The starting design was a 64-residue minibinder modeled against a putative pterin-4-alpha-carbinolamine dehydratase from Pseudomonadota.

Starting binder: DLKFEVERGDYIIIVEQDEEDPELFNAEIVDEKTGEVEFLYVNLEELSRTIGSLPGKETRMKIL

Target: MIHKLTSEERATQIAALHGWQAATGRDAIQRQFKFADFNEAFGFMTRVAIKAQEMDHHPEWFNVYDKVEITLSTHEANGVTERDIRLAAFIDSITA

Predicted starting complex, target first:
């Protein structure tokens, strides 16, 4: 049973993160990243992929040149859950 | 062990981290227009450079 955070819980958790924002028009959190080049962006995505596989919780993401956009939401809960927050916190830990 | 699919332009790349050396990756690069296939056994820097050299702007990654 995965429970969607309330709007208040989500706002509190987002405030504790670095650089994440509520996504426009859906219950999700989103962050954009810019790297020196594609090589750095791809390496970052690969490190996140390792963690996501460990958590069995996968981001919605893509890369364009030296940029990456990551959106986190739990589809079975139709919104942001603790799983999204944990993955976001991990991502913060490797980009800060 | 990490396995993922990369989509870029007309290419599909299947990547698997080596079971014995986590710094190495097996990659199967398929050119969907020609059907040509290339295999690589390289570290992450070489893999990223190879993928980045393929025609295309966007890269999508799906964890398998």
């Amino acid at each position: 049973m995965i429970h969607k955070l309330t709007s208040e819980e989500r706002a509190t958790q987002i405030a504790a993160l670095h650089g994440w924002q509520a996504a426009t028009g859906r219950d999700a959190i989103q962050r954009q990243f810019k790297f020196a080049d594609f090589n750095e962006a791809f390496g970052f995505m690969t490190r996140v992929a390792i963690k996501a596989q460990e958590m069995d919780h996968h981001p919605e993401w893509f890369n364009v040149y030296d940029k990456v956009e990551i959106t986190l939401s739990t589809h079975e809960a139709n919104g942001v859950t603790e799983r999204d927050i944990r993955l976001a916190a991990f991502i913060d830990s490797i980009t800060a | 062990d990490l396995k993922f699919e990369v989509e870029r332009g007309d290419y599909i790349i299947i990547v698997e981290q080596d079971e014995e050396d986590p710094e190495l990756f097996n990659a199967e690069i398929v050119d969907e227009k020609t059907g040509e296939v290339e295999f690589l056994y390289v570290n992450l820097e070489e893999l990223s450079r190879t993928i980045g050299s393929l025609p295309g702007k966007e890269t999508r990654m799906k964890i398998l």

The binder's fifth strand ran along target residues Trp61 to Tyr65, held by backbone hydrogen bonds from Lys57, Thr59 and Met61. Its first strand and its helix covered a helical face of the target, with Phe4, Val6, Leu44, Leu47, Ser48 and Ile51 gathered around target Phe42. All structures here were computed, and every effect on binding is a prediction drawn from them rather than a measurement. Each candidate was made from, and compared with, the best design so far; mutated residues always belong to the binder.

The first candidate combined Lys3 to Leu, Phe25 to Glu and Glu58 to Gln. Lys3 and Phe25 had grazed target Gln53 and Thr46, respectively, while Glu58 lay against target Val64. It was expected to be a much weaker binder, and no reliable complex emerged. Putting a charge in place of an aromatic ring may have disturbed the binder's own packing.

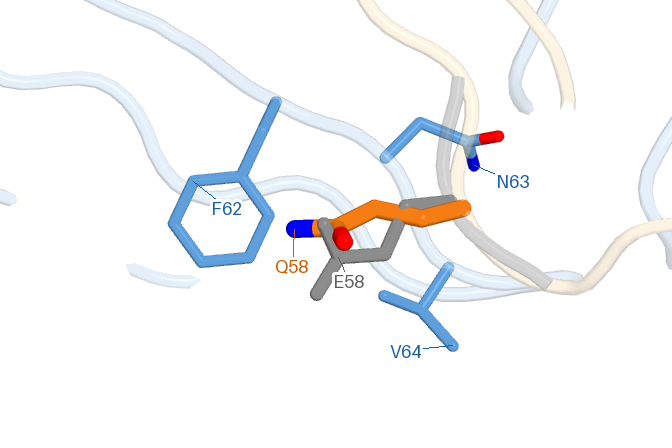
Glu58 to Gln near target Phe62, Asn63 and Val64, with the old side chain gray, the new one orange and target residues blue. Dashes in these pictures mark polar contacts in a single prediction; the text follows the consensus of the predictions, so the two can differ.

Next came Leu2 to Phe, Leu47 to Ile and Arg49 to Lys. Leu2 had rested on target Ala49 and Ile50, Leu47 on Phe42, and Arg49 only lightly on Asn39. The set was predicted to diminish binding sharply, leaving the pose uncertain. Both leucine replacements stayed hydrophobic, so shape may have mattered.

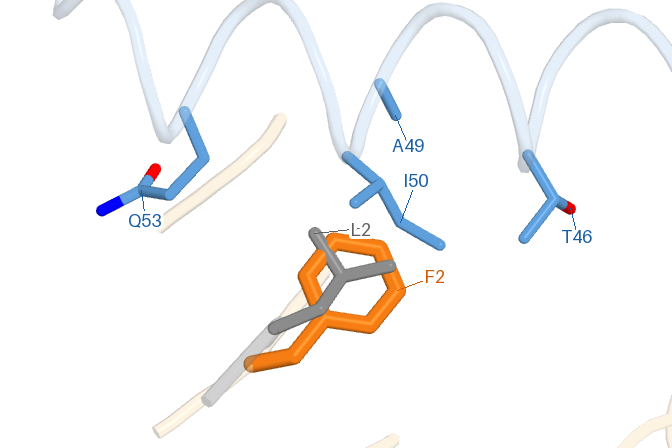
Leu2 to Phe beside target Thr46, Ala49, Ile50 and Gln53.

Phe25 to Leu, Leu44 to Ala and Glu58 to Tyr altered residues near target Thr46, Phe42 and Val64. This candidate underperformed badly in silico and could not be placed with confidence. Shrinking two neighbors of target Thr46 plausibly left a gap.

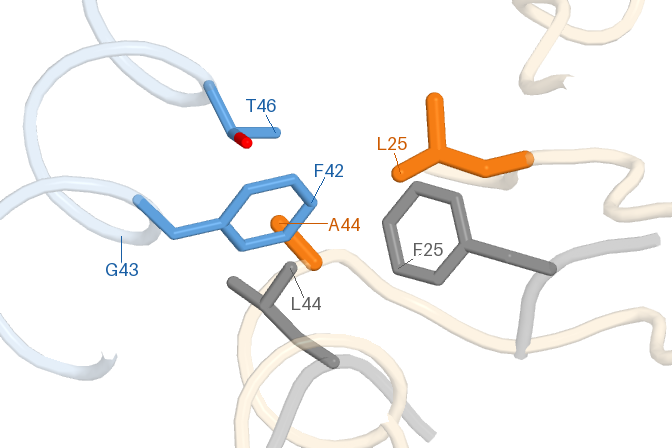
Leu44 to Ala and Phe25 to Leu, with target Phe42, Gly43 and Thr46.

Leu2 to Met and Leu47 to Lys revisited the contacts with target Ala49, Ile50 and Phe42, alongside Lys57 to Glu at the backbone pairing with target Tyr65. These mutations were expected to hurt greatly, and gave no dependable pose. Lysine's charge probably suited the phenylalanine surface poorly.

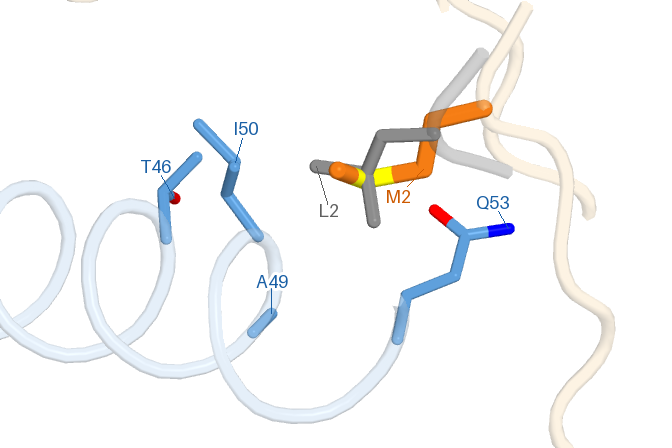
Leu2 to Met, overlaid on the earlier pose, near target Thr46, Ala49, Ile50 and Gln53.

Val6 to Leu and Leu44 to Phe enlarged two residues touching target Phe42, while Leu64 to Tyr replaced one that skimmed target Gln53. A far weaker binder was expected, with no settled position on the target. The added bulk may have crowded the interface.

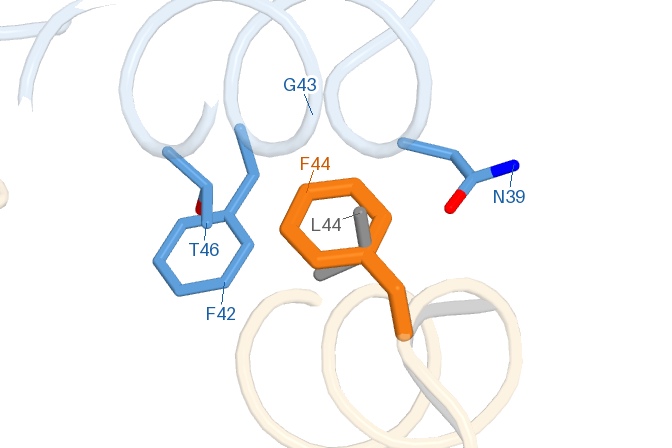
Leu44 to Phe, overlaid on the earlier pose, with target Asn39, Phe42, Gly43 and Thr46.

Another candidate carried Arg8 to Lys, Arg49 to Tyr and Lys57 to Phe. The arginines had brushed target Phe38, Asn63 and Asn39, whereas Lys57 paired with target Tyr65. It underperformed in silico. Lys8 made no steady contact and Tyr49 stayed marginal. Phe57 lost the backbone bond to Tyr65, possibly loosening that end of the strand, and binder Asp1 lost its bond to target Gln53.

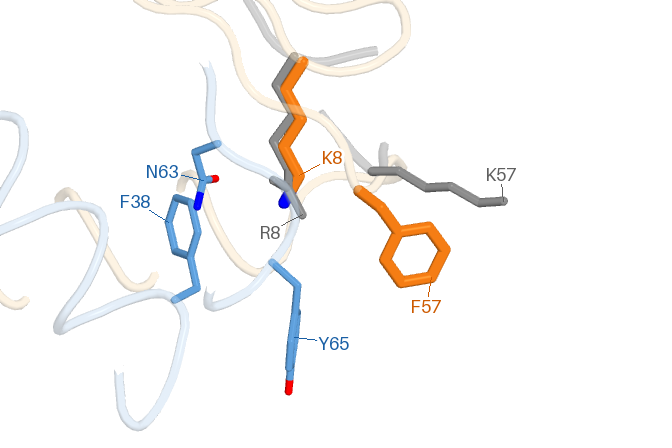
Lys57 to Phe and Arg8 to Lys, with target Phe38, Asn63 and Tyr65.

Arg49 to Gln, Ile51 to Val and Glu58 to Pro changed residues beside target Asn39, Phe38 and Phe42, and Val64. Binding was predicted to diminish severely, and the binder's placement was unresolved. Proline, which lacks a backbone NH and restricts the chain, may have distorted the pairing strand.

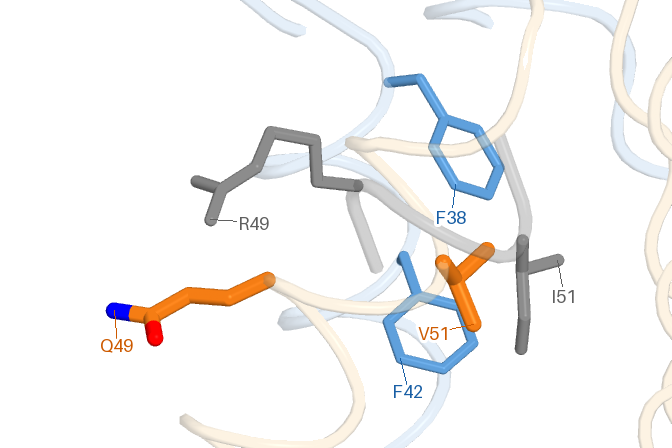
Ile51 to Val and Arg49 to Gln, with target Phe38 and Phe42.

Phe4 to Met, Lys57 to Arg and Met61 to Leu followed. Phe4 had covered target Phe42 and Thr46, Lys57 had paired with Tyr65, and Met61 had met Phe42, Met45 and Trp61. The combination was predicted to boost binding and became the best design so far. Met4 kept only Thr46, Leu61 preserved its predecessor's contacts, and Arg57 added a hydrogen bond to Tyr65. Binder Leu44 reached target Gly43, although Ser48 lost its bond to target Asn39. A firmer strand end or better hydrophobic fit could explain the gain.

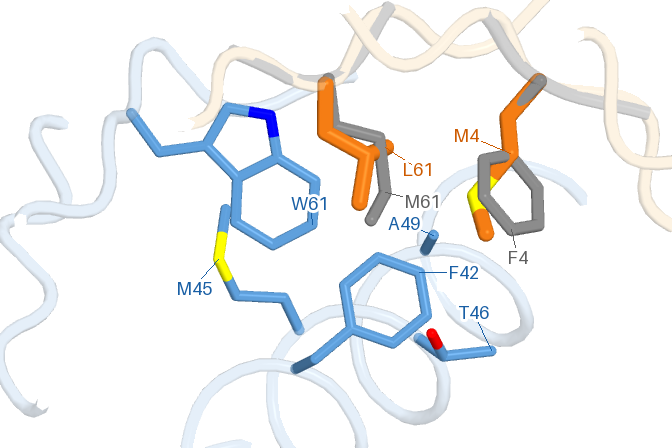
Met61 to Leu and Phe4 to Met among target Phe42, Met45, Thr46, Ala49 and Trp61.

On this background, Met4 to Trp, Leu44 to Ser and Arg49 to Ser altered both residues resting on target Thr46 and one brushing Asn39. They were expected to hurt considerably, and no credible pose was found. Tryptophan may have been too large, or serine too small and polar to replace Leu44.

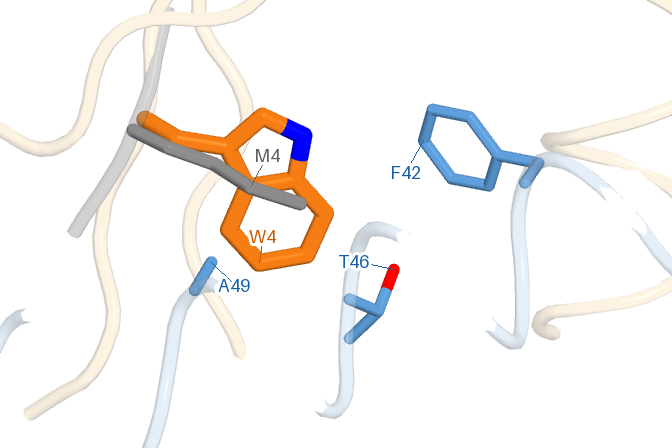
Met4 to Trp near target Phe42, Thr46 and Ala49.

Phe25 to Leu was then joined by Glu58 to His and Thr59 to His. Phe25 now leaned on target Thr46, Glu58 touched Val64, and Thr59 bonded to Asn63 through both backbone and side chain. In silico, the candidate underperformed heavily, without a clear pose. Losing threonine's hydroxyl and strand-favoring branch may have contributed.

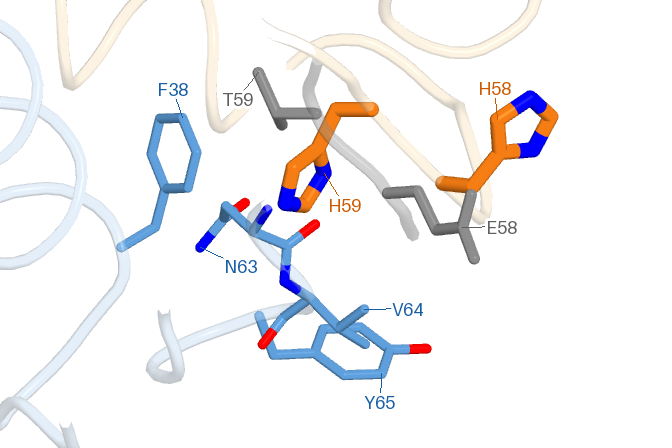
Thr59 to His and Glu58 to His, overlaid on the earlier pose, with target Phe38, Asn63, Val64 and Tyr65.

Leu44 to Phe, Arg60 to Lys and Ile63 to Leu came together. Leu44 had contacted target Phe42, Gly43 and Thr46; Arg60 had grazed Trp61 and Phe62; and Ile63 had met Ala49, Gln53 and His58. The result was expected to be a much weaker binder. Phe44 kept the same partners, but Lys60 drifted away and Leu63 left His58. Binder Phe25 and Leu47 lost their packing and Leu61 its backbone bond, suggesting a shift across the interface that a restored bond from Ser48 to target Asn39 did not offset.

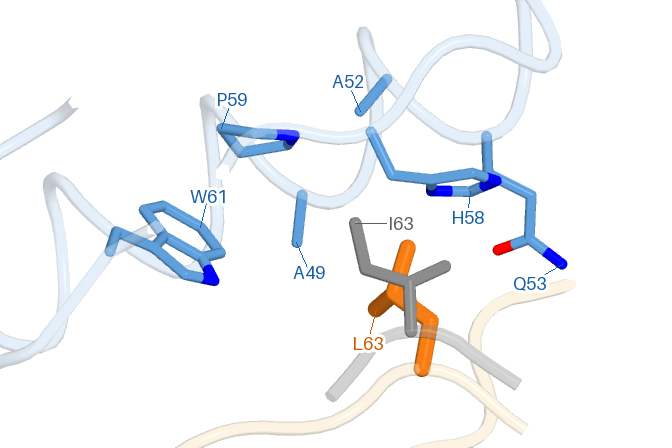
Ile63 to Leu, with target Ala49, Ala52, Gln53, His58, Pro59 and Trp61.

Arg8 to Lys and Gln17 to Glu changed peripheral residues near target Phe38, Asn63 and Ile50, while Leu47 to Gln changed a partner of Phe42. A steep decline in binding was predicted, with no trustworthy pose. A polar amide was probably a poor cover for that aromatic ring.

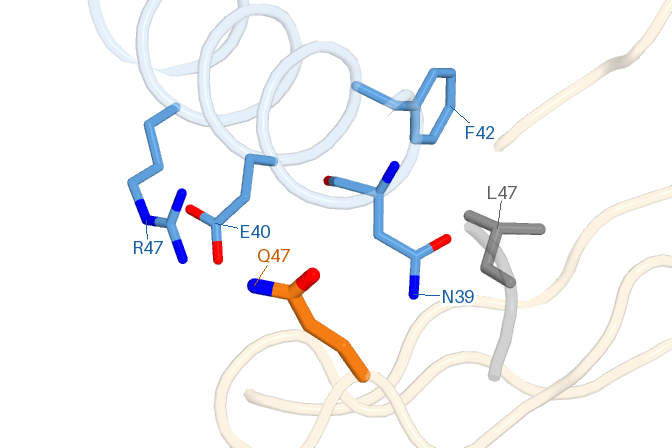
Leu47 to Gln, overlaid on the earlier pose, near target Asn39, Glu40, Phe42 and Arg47.

Leu47 to Met, Ser48 to Gln and Glu58 to Ile replaced residues lying on target Phe42, Asn39 and Val64. This set was expected to hurt badly, and its pose remained doubtful. Glutamine may not have fitted where serine sat, though every candidate altering Leu47 or Glu58 had fared similarly.

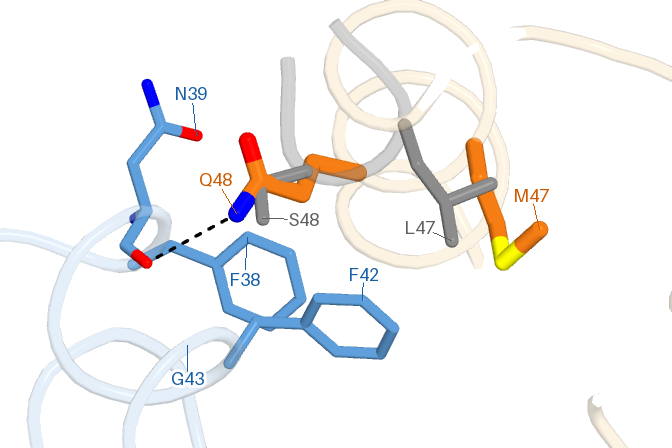
Ser48 to Gln and Leu47 to Met, with target Phe38, Asn39, Phe42 and Gly43.

Asp1 to Ser, Asp31 to Asn and Ile51 to Val were tried next. Asp1 had made a backbone bond to target Gln53, Asp31 had no steady contact, and Ile51 lay on target Phe38 and Phe42. The candidate outperformed in silico and became the best design so far. Ser1 only grazed Gln53 and Asn31 stayed clear, while Val51 kept both rings. Binder Leu2 gained packing and a backbone bond with Gln53, and Thr59 reached Phe42, perhaps reflecting closer seating. Val51 was thus unlikely to have caused the earlier setback by itself.

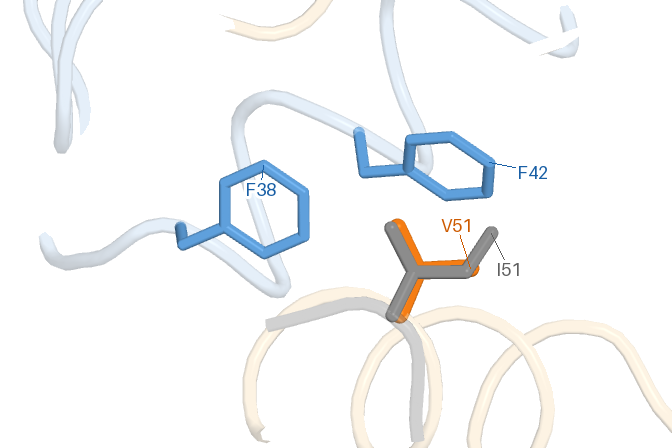
Ile51 to Val against target Phe38 and Phe42.

Asp10 to Asn and Glu45 to Asp, both without steady target contacts, accompanied Arg49 to Ser at the rim near target Asn39. Predicted binding was essentially unchanged, and the mutations were not kept. Ser49 formed a hydrogen bond to Asn39, but an exposed bond competes with water and may add little.

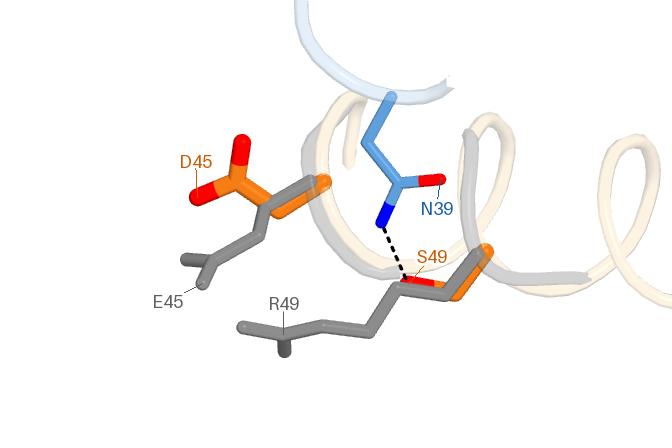
Arg49 to Ser and Glu45 to Asp, with target Asn39.

Gly52 to Asp, Arg57 to Lys and Ile63 to Leu changed a slight contact with target Phe38, the pairing with Tyr65, and the packing on Ala49, Gln53 and His58. Together they were predicted to diminish binding. Asp52 met Phe38 and Leu63 added target Ala52, but Lys57 lost its backbone bond, binder Leu2 left Gln53 and Met4 left Thr46. These losses apparently outweighed new contacts elsewhere. Lysine had supported the pairing in the starting design, so it was not inherently unsuitable.

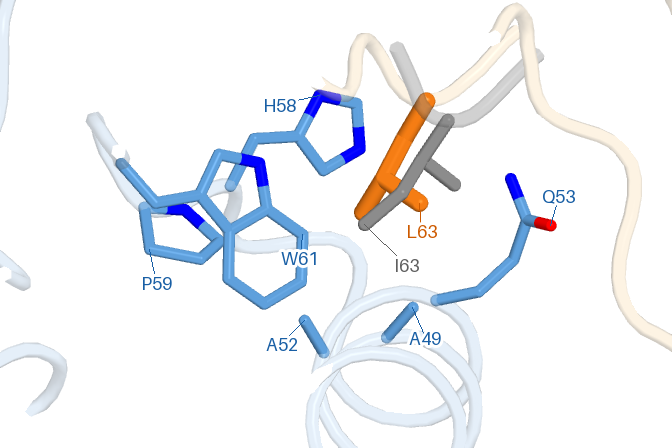
Ile63 to Leu beside target Ala49, Ala52, Gln53, His58, Pro59 and Trp61.

Glu5 to Lys, away from steady target contact, was combined with Arg8 to Lys and Arg49 to Ser, at the margins near target Phe38, Asn63 and Asn39. This candidate was expected to be a stronger binder and became the best design so far. Ser49 again bonded to Asn39, Lys5 stayed clear and Lys8 grazed Phe38, while binder Thr59 and Leu61 lost packing on the target's phenylalanines. The contacts did not explain the gain, as the same serine bond had appeared before without net benefit.

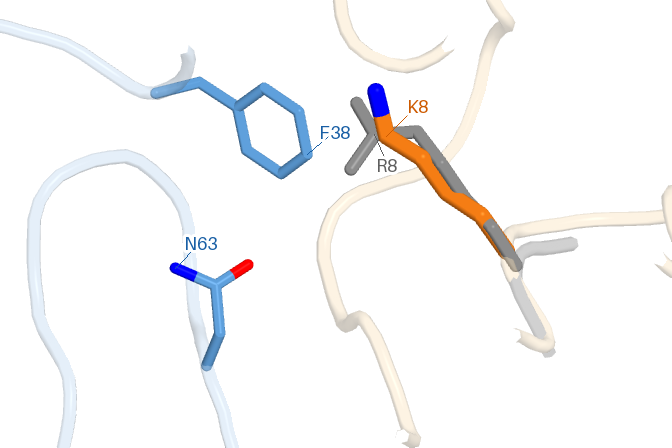
Arg8 to Lys near target Phe38 and Asn63.

Arg57 to Tyr, Thr59 to Ser and Arg60 to Leu altered residues that paired with target Tyr65 and Asn63 or skimmed Trp61 and Phe62. They were expected to hurt substantially. The hydrogen bonds survived and Leu60 remained marginal, but Tyr57 and Ser59 no longer packed against their partners, and binder Ser48 left target Phe42. Strand pairing seemed to need side-chain packing as well.

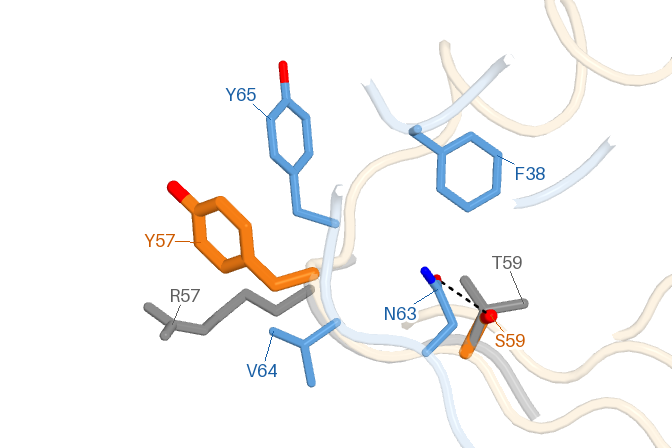
Thr59 to Ser and Arg57 to Tyr, with target Phe38, Asn63, Val64 and Tyr65.

The best design overall therefore carried Phe4 to Met, Lys57 to Arg and Met61 to Leu; Asp1 to Ser, Asp31 to Asn and Ile51 to Val; and Glu5 to Lys, Arg8 to Lys and Arg49 to Ser. It far outperformed the starting design in silico, with a confidently modeled interface.

Final binder: SLKMKVEKGDYIIIVEQDEEDPELFNAEIVNEKTGEVEFLYVNLEELSSTVGSLPGRETRLKIL

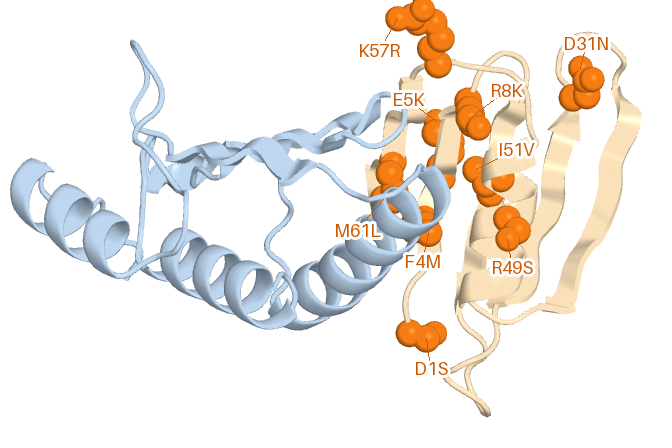
The final complex, with the target pale blue, the binder pale orange and side chains differing from the start as orange spheres.

For this target, the predictions favored a binder strand paired with the exposed strand edge and supported by side-chain packing: Arg57 on target Tyr65, Thr59 on Asn63, Leu61 on Met45 and Trp61, and Ile63 on Ala49, Gln53 and His58. On the helical face they favored closely fitting hydrophobic residues, with binder Val6, Leu47 and Val51 around target Phe42 and Phe38, Met4, Phe25 and Leu44 on Thr46, and Leu2 on Ala49 and Ile50. Small polar residues, binder Ser48 and Ser49, suited the rim at target Asn39, while the binder's N-terminal backbone bonded to target Gln53.

The predictions disfavored candidates with added bulk or polarity around target Phe42 and Thr46, an aromatic residue at binder position 57, or any replacement tried for binder Leu2, Phe25, Leu44, Leu47, Glu58, Thr59 or Ile63. Because mutations always came in groups, these preferences remain inferences, and no single mutation can take the credit or blame.